Interviewer: The target is a DUF433 domain-containing protein from Thermoleophilia: MGRASRTFSARFAGDVVERLEARTDNKSALAERYVDEGMRMDDHPGITFRDGPAGRRAALAVGPDVWEVVSVLKSGEDSGAAAITGTAEYLQLDASQVRAAVGYYAVFQDEIDNWISRNRQEAEAAEAAWRREQALLS

The starting binder is an antibody Fv: VH: QVQLQQPGAELVKPGASVKLSCKASGYNFDLNVIHWVKQRPGRGLEWIGRIYPRYGITKYNEKFKSKATLTVDKPSSTAYMQLSSLTSEDSAVYYCARQDFLNQYLSGYWGQGTTLTVSS VL: QAVVTQESALTTSPGETVTLTCRSSTGAIKSSNGANWVQEKPDHLFTGLIGGGNQRLPGVPARFSGSLIGDKAALTITGAQTEDEAIYFCALRYKFAWVFGGGTKLTVL

In silico complex, binder last:
Amino acid sequence: MGRASRTFSARFAGDVVERLEARTDNKSALAERYVDEGMRMDDHPGITFRDGPAGRRAALAVGPDVWEVVSVLKSGEDSGAAAITGTAEYLQLDASQVRAAVGYYAVFQDEIDNWISRNRQEAEAAEAAWRREQALLS
Amino acid sequence: QVQLQQPGAELVKPGASVKLSCKASGYNFDLNVIHWVKQRPGRGLEWIGRIYPRYGITKYNEKFKSKATLTVDKPSSTAYMQLSSLTSEDSAVYYCARQDFLNQYLSGYWGQGTTLTVSS
Amino acid sequence: QAVVTQESALTTSPGETVTLTCRSSTGAIKSSNGANWVQEKPDHLFTGLIGGGNQRLPGVPARFSGSLIGDKAALTITGAQTEDEAIYFCALRYKFAWVFGGGTKLTVL
């Protein structure tokens, strides 16, 4: 179920265009990211986006990435409000910060689940490599 | 290769503080939790606390909240535990152990431990 | 604070099946307590065996298995070997904090 791109045209002040052009050789991609992320941040107060070696991801404006918060919540033994307060205690966050991450997850579940899965796979691969080294050296 | 390197021994006087190190190699330091464990002869093992190095987020056993402080130095991939106001009860072997952040189990990878002797 | 209780010592023979147990003072052990089993061999050599109650860690021999039996967590060694002579610690998670048992000294004769 792919969604084809569609043309969207807008006029920006010249200084805005100049600042966009100074940041990238691909204005369309960056403008789309700014608009999409801007709308997501408006809809999910307390969420921002950060670059990193593994790519760009959703994060608490102050605190861990959304996938980290969700992974702790999923691994906890509580449900409902207790899961939120337990996760907040574990990560040294306010309950409102955990609620923001949960709210984002409720809308962008596949995105966050992919981040969790990717990090799990990376950890498992590193451990498997260590085991192969130990087997060779034994 | 995953390794957790700890100094073998530390000798300190009562009332002083000590900072024990745990240098990690062979894995992504930021994505792994470091636990600290105390062992006294005949007293078994006590979990002291853990730190998530990426953000320096800690959880302590209540017994050790006023005794231990966990920190990390990310550039050197080294975790630290500072023990304050040392007494003879702090003489023990102290281990660091690795936990993958996404797995809620104490790692199969333990340091060889630092023997702390608190002696006047 | 919760207390985790283990047998102080057990004796078995090579080839036998032996089960070590772990009990929580707070009641029946649940999967959420994430029982961990750690082996200590001479000279403070610690190795993790089982995590999450029943997840054998990479490189751990298949003769080691973890389970819940009644109200307790259990470590079963099917076909014990002489190198399995060691002290075995159970650890249980309570609200993301861990409590160790006193350890079981396993003798293999």
């Amino acid at each position: 179920m792919g969604r084809a791109s569609r043309t969207f045209s807008a006029r920006f002040a010249g200084d805005v265009v100049e600042r966009l052009e100074a940041r990238t050789d691909n204005k369309s991609a960056l403008a789309e990211r700014y608009v999409d992320e801007g709308m997501r941040m408006d809809d999910h107060p307390g969420i921002t986006f950060r670059d990193g070696p593994a790519g760009r991801r959703a994060a608490l404006a102050v605190g861990p990435d959304v996938w980290e918060v969700v992974s702790v919540l999923k691994s906890g033994e509580d449900s409902g409000a207790a899961a939120i307060t337990g996760t907040a205690e574990y990560l040294q966050l306010d309950a409102s910060q955990v609620r923001a991450a949960v709210g984002y997850y409720a809308v962008f579940q596949d995105e966050i689940d992919n981040w969790i899965s990717r990090n799990r796979q990376e950890a498992e691969a590193a451990e498997a490599a260590w085991r192969r080294e130990q087997a060779l050296l034994s | 290769q995953v390794q957790l390197q700890q100094p073998g021994a530390e000798l300190v006087k009562p009332g002083a503080s000590v900072k024990l190190s745990c240098k990690a190699s062979g894995y992504n330091f930021d994505l792994n939790v470091i636990h600290w464990v105390k062992q006294r002869p005949g007293r078994g093992l006590e979990w002291i606390g853990r730190i998530y190095p990426r953000y320096g987020i800690t959880k302590y056993n209540e017994k050790f909240k006023s005794k231990a402080t966990l920190t990390v130095d990310k550039p050197s991939s080294t975790a630290y535990m500072q023990l304050s106001s040392l007494t003879s009860e702090d003489s023990a072997v102290y281990y660091c152990a690795r936990q993958d952040f996404l797995n809620q189990y104490l790692s199969g990878y333990w340091g060889q431990g630092t023997t702390l002797t608190v002696s006047s | 604070q919760a207390v985790v209780t283990q047998e102080s010592a057990l004796t078995t023979s090579p080839g036998e099946t032996v089960t070590l147990t772990c009990r929580s003072s707070t009641g029946a052990i649940k999967s959420s307590n994430g029982a961990n089993w750690v082996q200590e061999k001479p000279d403070h050599l610690f190795t993790g065996l089982i995590g999450g109650g029943n997840q054998r860690l990479p490189g751990v021999p298949a003769r080691f298995s973890g389970s819940l039996i009644g109200d307790k967590a259990a470590l079963t060694i099917t076909g014990a070997q002489t190198e399995d002579e060691a002290i075995y610690f159970c650890a249980l998670r309570y609200k993301f904090a861990w409590v160790f048992g006193g350890g079981t000294k396993l003798t293999v004769l």

Where do they meet?

Designer: On a largely helical surface, with acidic D65, E68, E77 and E89 around the more hydrophobic W67, V72, Y90 and L91, and a further helix running through R120, E127 and W130. Binder residues carry VH or VL, the others are the target's, and numbering is sequential along each chain. All structures and binding effects here are computed, with no experimental test.

Interviewer: What does VH G108D do, in CDR-H3?

Designer: It comes out behind in the prediction. The glycine has no stable target contact, and the variant cannot be placed reliably, so contacts offer no explanation. The loop may need glycine's flexibility.

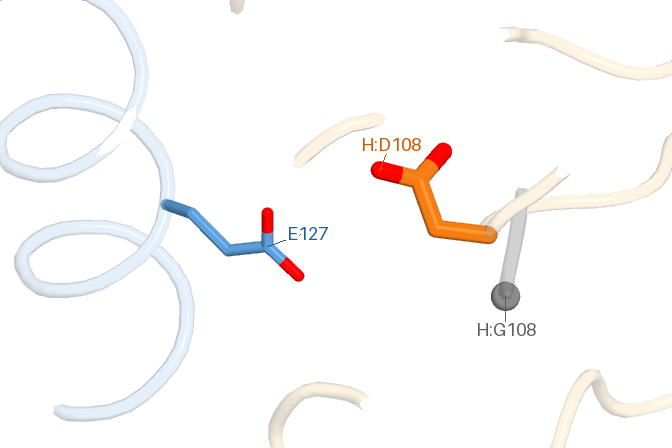
VH G108D near E127, laid onto the parent's pose, with the old side chain gray, the new one orange and target residues blue. Dashes in these pictures mark polar contacts in a single prediction; the text goes by what most predictions agree on, which may be fewer bonds.

Interviewer: And VL S32R, in CDR-L1?

Designer: It is expected to help, and becomes the parent, the design that subsequent edits build on. Serine hydrogen-bonds to E77; arginine still lies against E77 and bonds to the backbones of G76 and E77. Its reach and positive charge probably suit this acidic loop, although VH Q104 loses contact with S75.

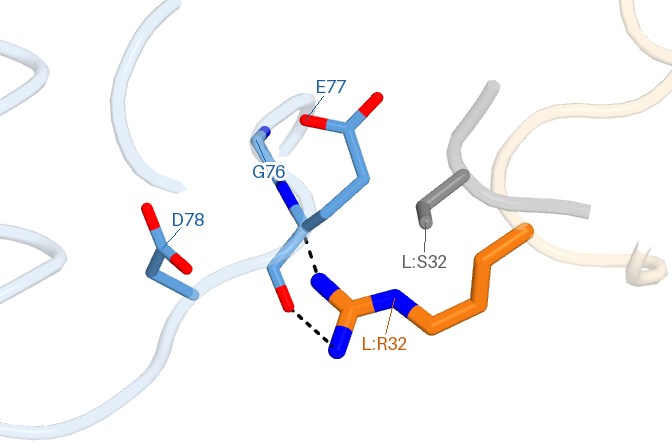
VL S32R with G76, E77 and D78.

Interviewer: What about VH L31E, VH Y109E and VL R32Y together?

Designer: The variant falls far behind in silico, with no dependable pose. In the parent, VH L31 grazes E68, VH Y109 rests against W130, and VL R32 holds the loop backbone. New acids near E68 and E127 could be repelled, and the arginine is gone, but these effects cannot be separated.

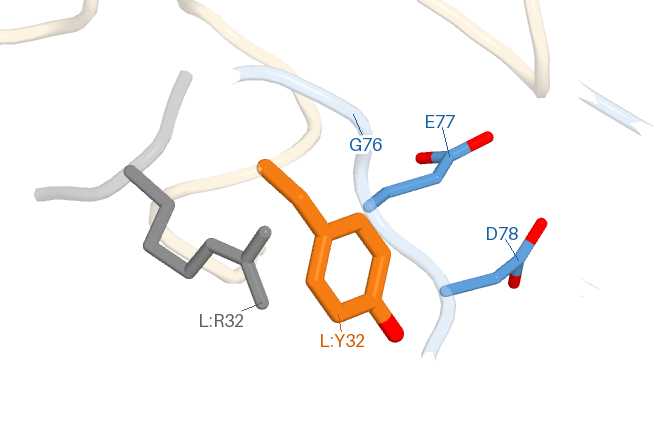
VL R32Y with G76, E77 and D78.

Interviewer: How do VH R54T, D100G and Y109R fare?

Designer: They are expected to hurt badly, and the binder's placement becomes uncertain. In CDR-H2, VH R54 forms salt bridges with D65 and E68, which threonine cannot. That is a plausible cost, though the variant also replaces VH D100, brushing A123, and the ring beside W130.

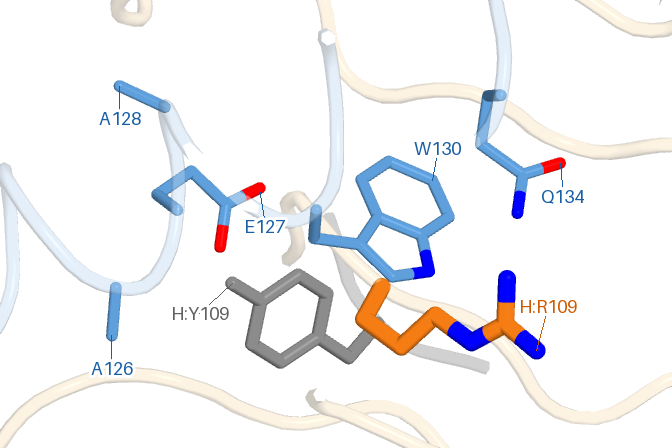
VH Y109R with E127, W130 and Q134.

Interviewer: And VL F96H, in CDR-L3?

Designer: The modelled interface deteriorates sharply, leaving no trustworthy pose. Phenylalanine sits against Y90, and histidine is smaller and more polar. As this is a lone edit, it suggests that the spot needs a hydrophobic ring.

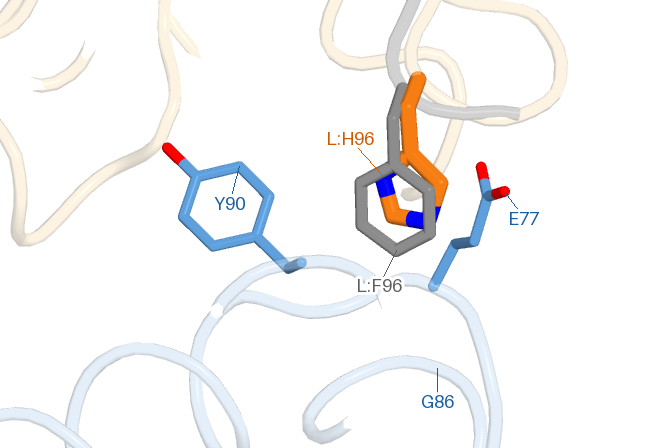
VL F96H with E77, G86 and Y90.

Interviewer: What happens with VH R50I and I57Y?

Designer: The pair underperforms heavily in silico. In the parent, VH R50 lies along Y90, and VH I57, in CDR-H2, against L91 and Q92. Isoleucine may lack arginine's reach, or tyrosine may crowd its neighbors; with the pose unresolved, both are guesses.

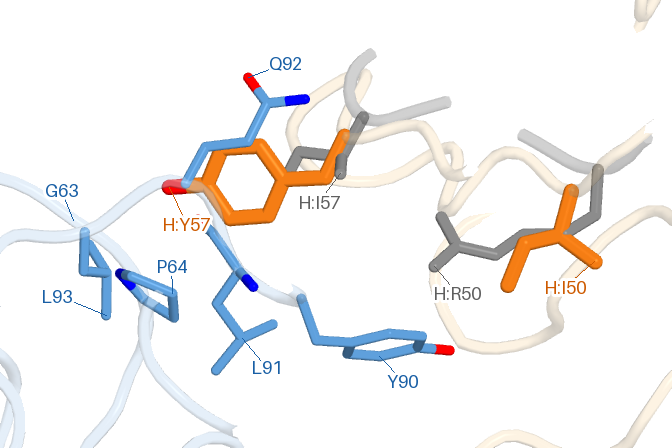
VH R50I and I57Y with Y90, L91 and Q92.

Interviewer: And VH R50L, I57T and Q104Y?

Designer: This variant lands far behind in the prediction, also without a reliable pose. It removes the arginine beside Y90, makes VH position 57 more polar, and puts a ring where glutamine only skims S75 and Y90. Replacing VH R50 is common to this variant and the previous one, which makes it a suspect, though it is never isolated.

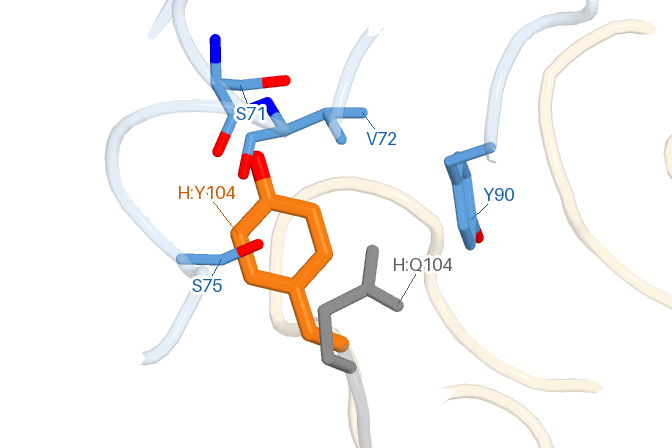
VH Q104Y with V72, S75 and Y90, laid onto the parent's pose.

Interviewer: What of VH L31Y, Y52H and I57H?

Designer: They are expected to hurt, and the pose is doubtful. VH L31 has little contact to lose, but VH Y52 hydrogen-bonds to E68 and VH I57 covers L91 and Q92. Histidine may be too short for the first job and too polar for the second.

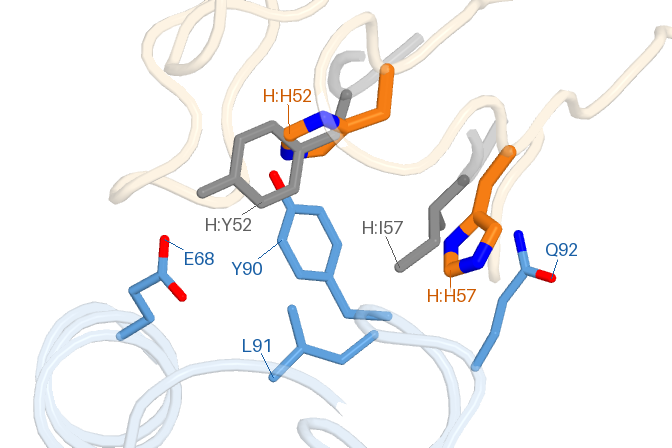
VH Y52H and I57H with E68, L91 and Q92.

Interviewer: How does VH Y55R do, in CDR-H2?

Designer: It outperforms the parent in silico and replaces it. Tyrosine touches P64 and hydrogen-bonds to E68; arginine keeps P64 and forms salt bridges with D65 and E68. That pairing apparently outweighs the like charge of nearby R57. Elsewhere, VH Q104 regains S75 and VH Y109 leaves W130.

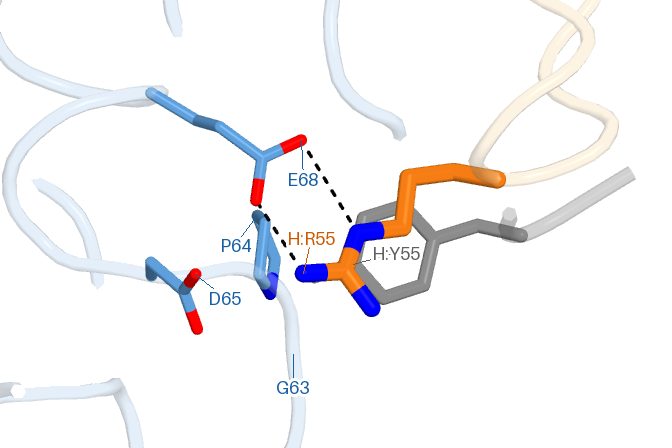
VH Y55R with P64, D65 and E68.

Interviewer: And VH I57L with VL N33Q and R93E?

Designer: The modelled interface deteriorates. Leucine keeps the L91 and Q92 contacts, but VL Q33 meets E77 more loosely than asparagine does. In CDR-L3, VL R93 bonds to the S75 backbone and pairs with E77, while glutamate does neither. Charge reversal beside an acid is a likely contributor, and VL R32 also loses its bond to E77.

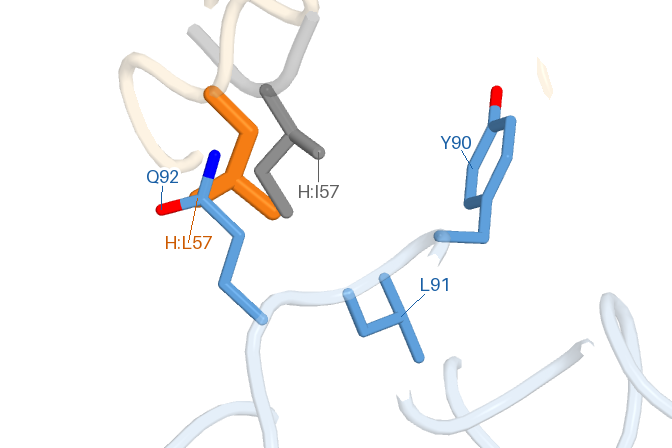
VH I57L with Y90, L91 and Q92.

Interviewer: What about VH G26S and Y52L?

Designer: The prediction puts them behind the parent. In CDR-H1, serine loses glycine's faint contact with W130. Leucine touches Y90, but gives up tyrosine's L91 contact and E68 hydrogen bond, and VH R55 loses its bridge to D65. The tyrosine hydroxyl may help organize this acidic patch.

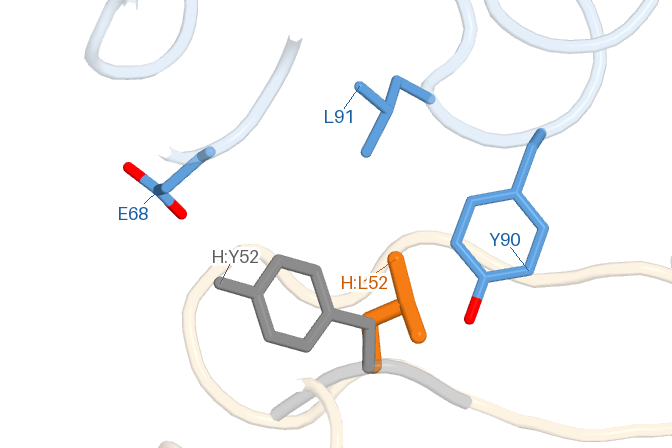
VH Y52L with E68, Y90 and L91.

Interviewer: And VH Y27H, VH Y109Q and VL R93K?

Designer: They come out about level in the prediction, so the parent stays. VH H27 keeps tyrosine's contact with A126 but drops E127, and VH position 109 grazes E127 either way. VL K93 only brushes S75 and E77, yet remains positive, which may matter more than arginine's exact bonds.

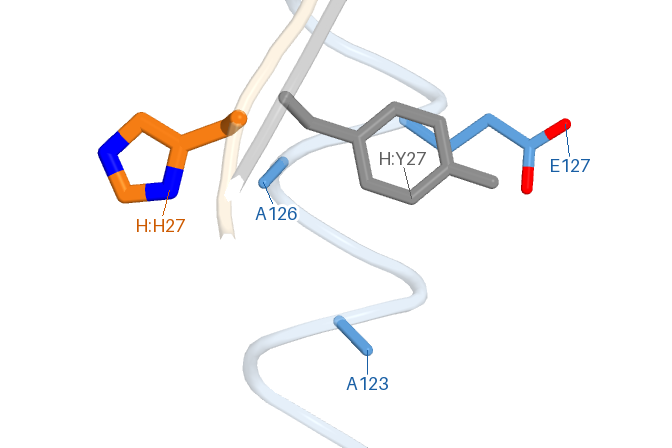
VH Y27H with A123, A126 and E127.

Interviewer: How about VH I57V with VL G34Y?

Designer: The modelled interface improves greatly, and this becomes the parent. Valine keeps isoleucine's contacts with L91 and Q92. In CDR-L1, where glycine makes no lasting contact, tyrosine rests on S75 and hydrogen-bonds to its backbone. VL R32 trades its backbone bond at E77 for one at K74, and VH D100 now sits near the like-charged E127. Filling empty space beside S75 is an appealing explanation, but neither edit appears alone.

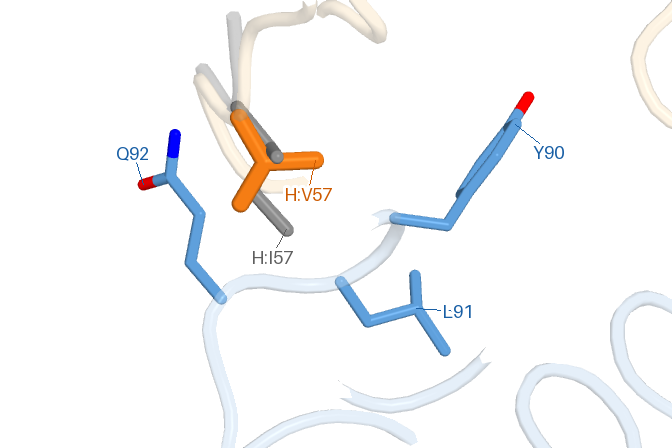
VH I57V with Y90, L91 and Q92.

Interviewer: And VH D100F, VH N103D and VL S31D?

Designer: The variant comes out ahead in the prediction and is carried forward. In CDR-H3, phenylalanine removes the acid near E127 and lies against R120 and A123. VH D103 forms a salt bridge with R120, where asparagine has no stable contact, and VH L102 gains I116. VL position 31 stays clear of the target either way. The VH edits plausibly complement this helix, though the credit cannot be divided.

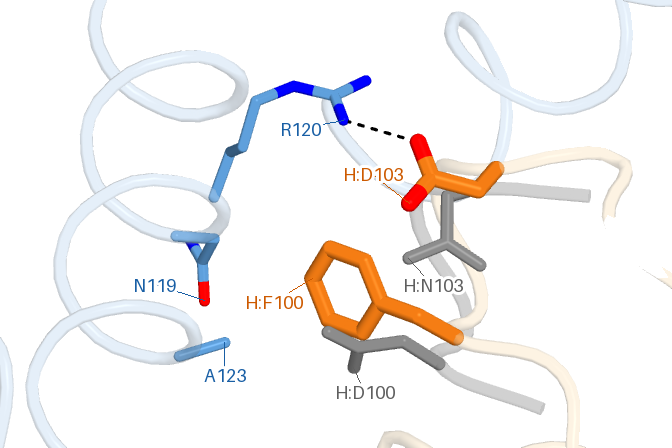
VH D100F and N103D with N119, R120 and A123.

Interviewer: Which design is best overall?

Designer: The one combining VH Y55R, I57V, D100F and N103D with VL S31D, S32R and G34Y. It comes out far ahead of the start in silico, with a confidently modelled interface.

Its sequence is: VH: QVQLQQPGAELVKPGASVKLSCKASGYNFDLNVIHWVKQRPGRGLEWIGRIYPRRGVTKYNEKFKSKATLTVDKPSSTAYMQLSSLTSEDSAVYYCARQFFLDQYLSGYWGQGTTLTVSS VL: QAVVTQESALTTSPGETVTLTCRSSTGAIKDRNYANWVQEKPDHLFTGLIGGGNQRLPGVPARFSGSLIGDKAALTITGAQTEDEAIYFCALRYKFAWVFGGGTKLTVL

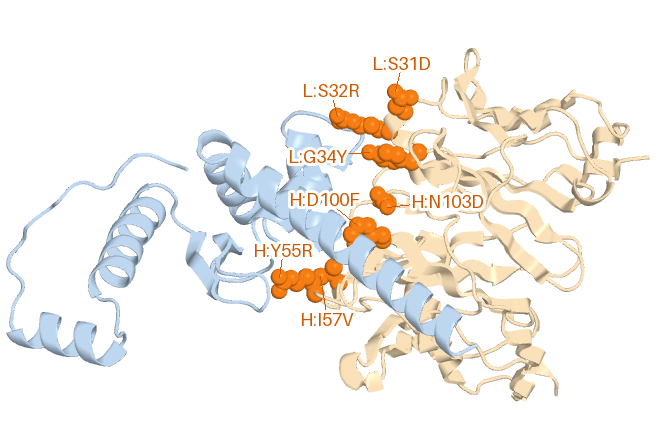
The final complex, with the target pale blue, the binder pale orange and side chains that differ from the start as orange spheres.

Interviewer: What does this target want from a binder?

Designer: The predictions favor positive side chains facing its acids: VH R54 and R55 at D65 and E68, VH K59 at E89, VH R98 at E127, and VL R32, R93 and K95 along S75 to D78. They favor hydrophobic contact in the middle, with VL F96 and VH F101 against V72 and Y90, VH L102 against W67, and a compact aliphatic residue at VH 57. Judging from combined edits, they also favor keeping VH R50 and Y52, adding tyrosine at VL 34, and meeting R120 with a ring and an acid.

They discourage histidine at VL 96 and aspartate at VH 108. Less certainly, they discourage acids facing E68 or E77, and bulky or polar replacements at VH 57.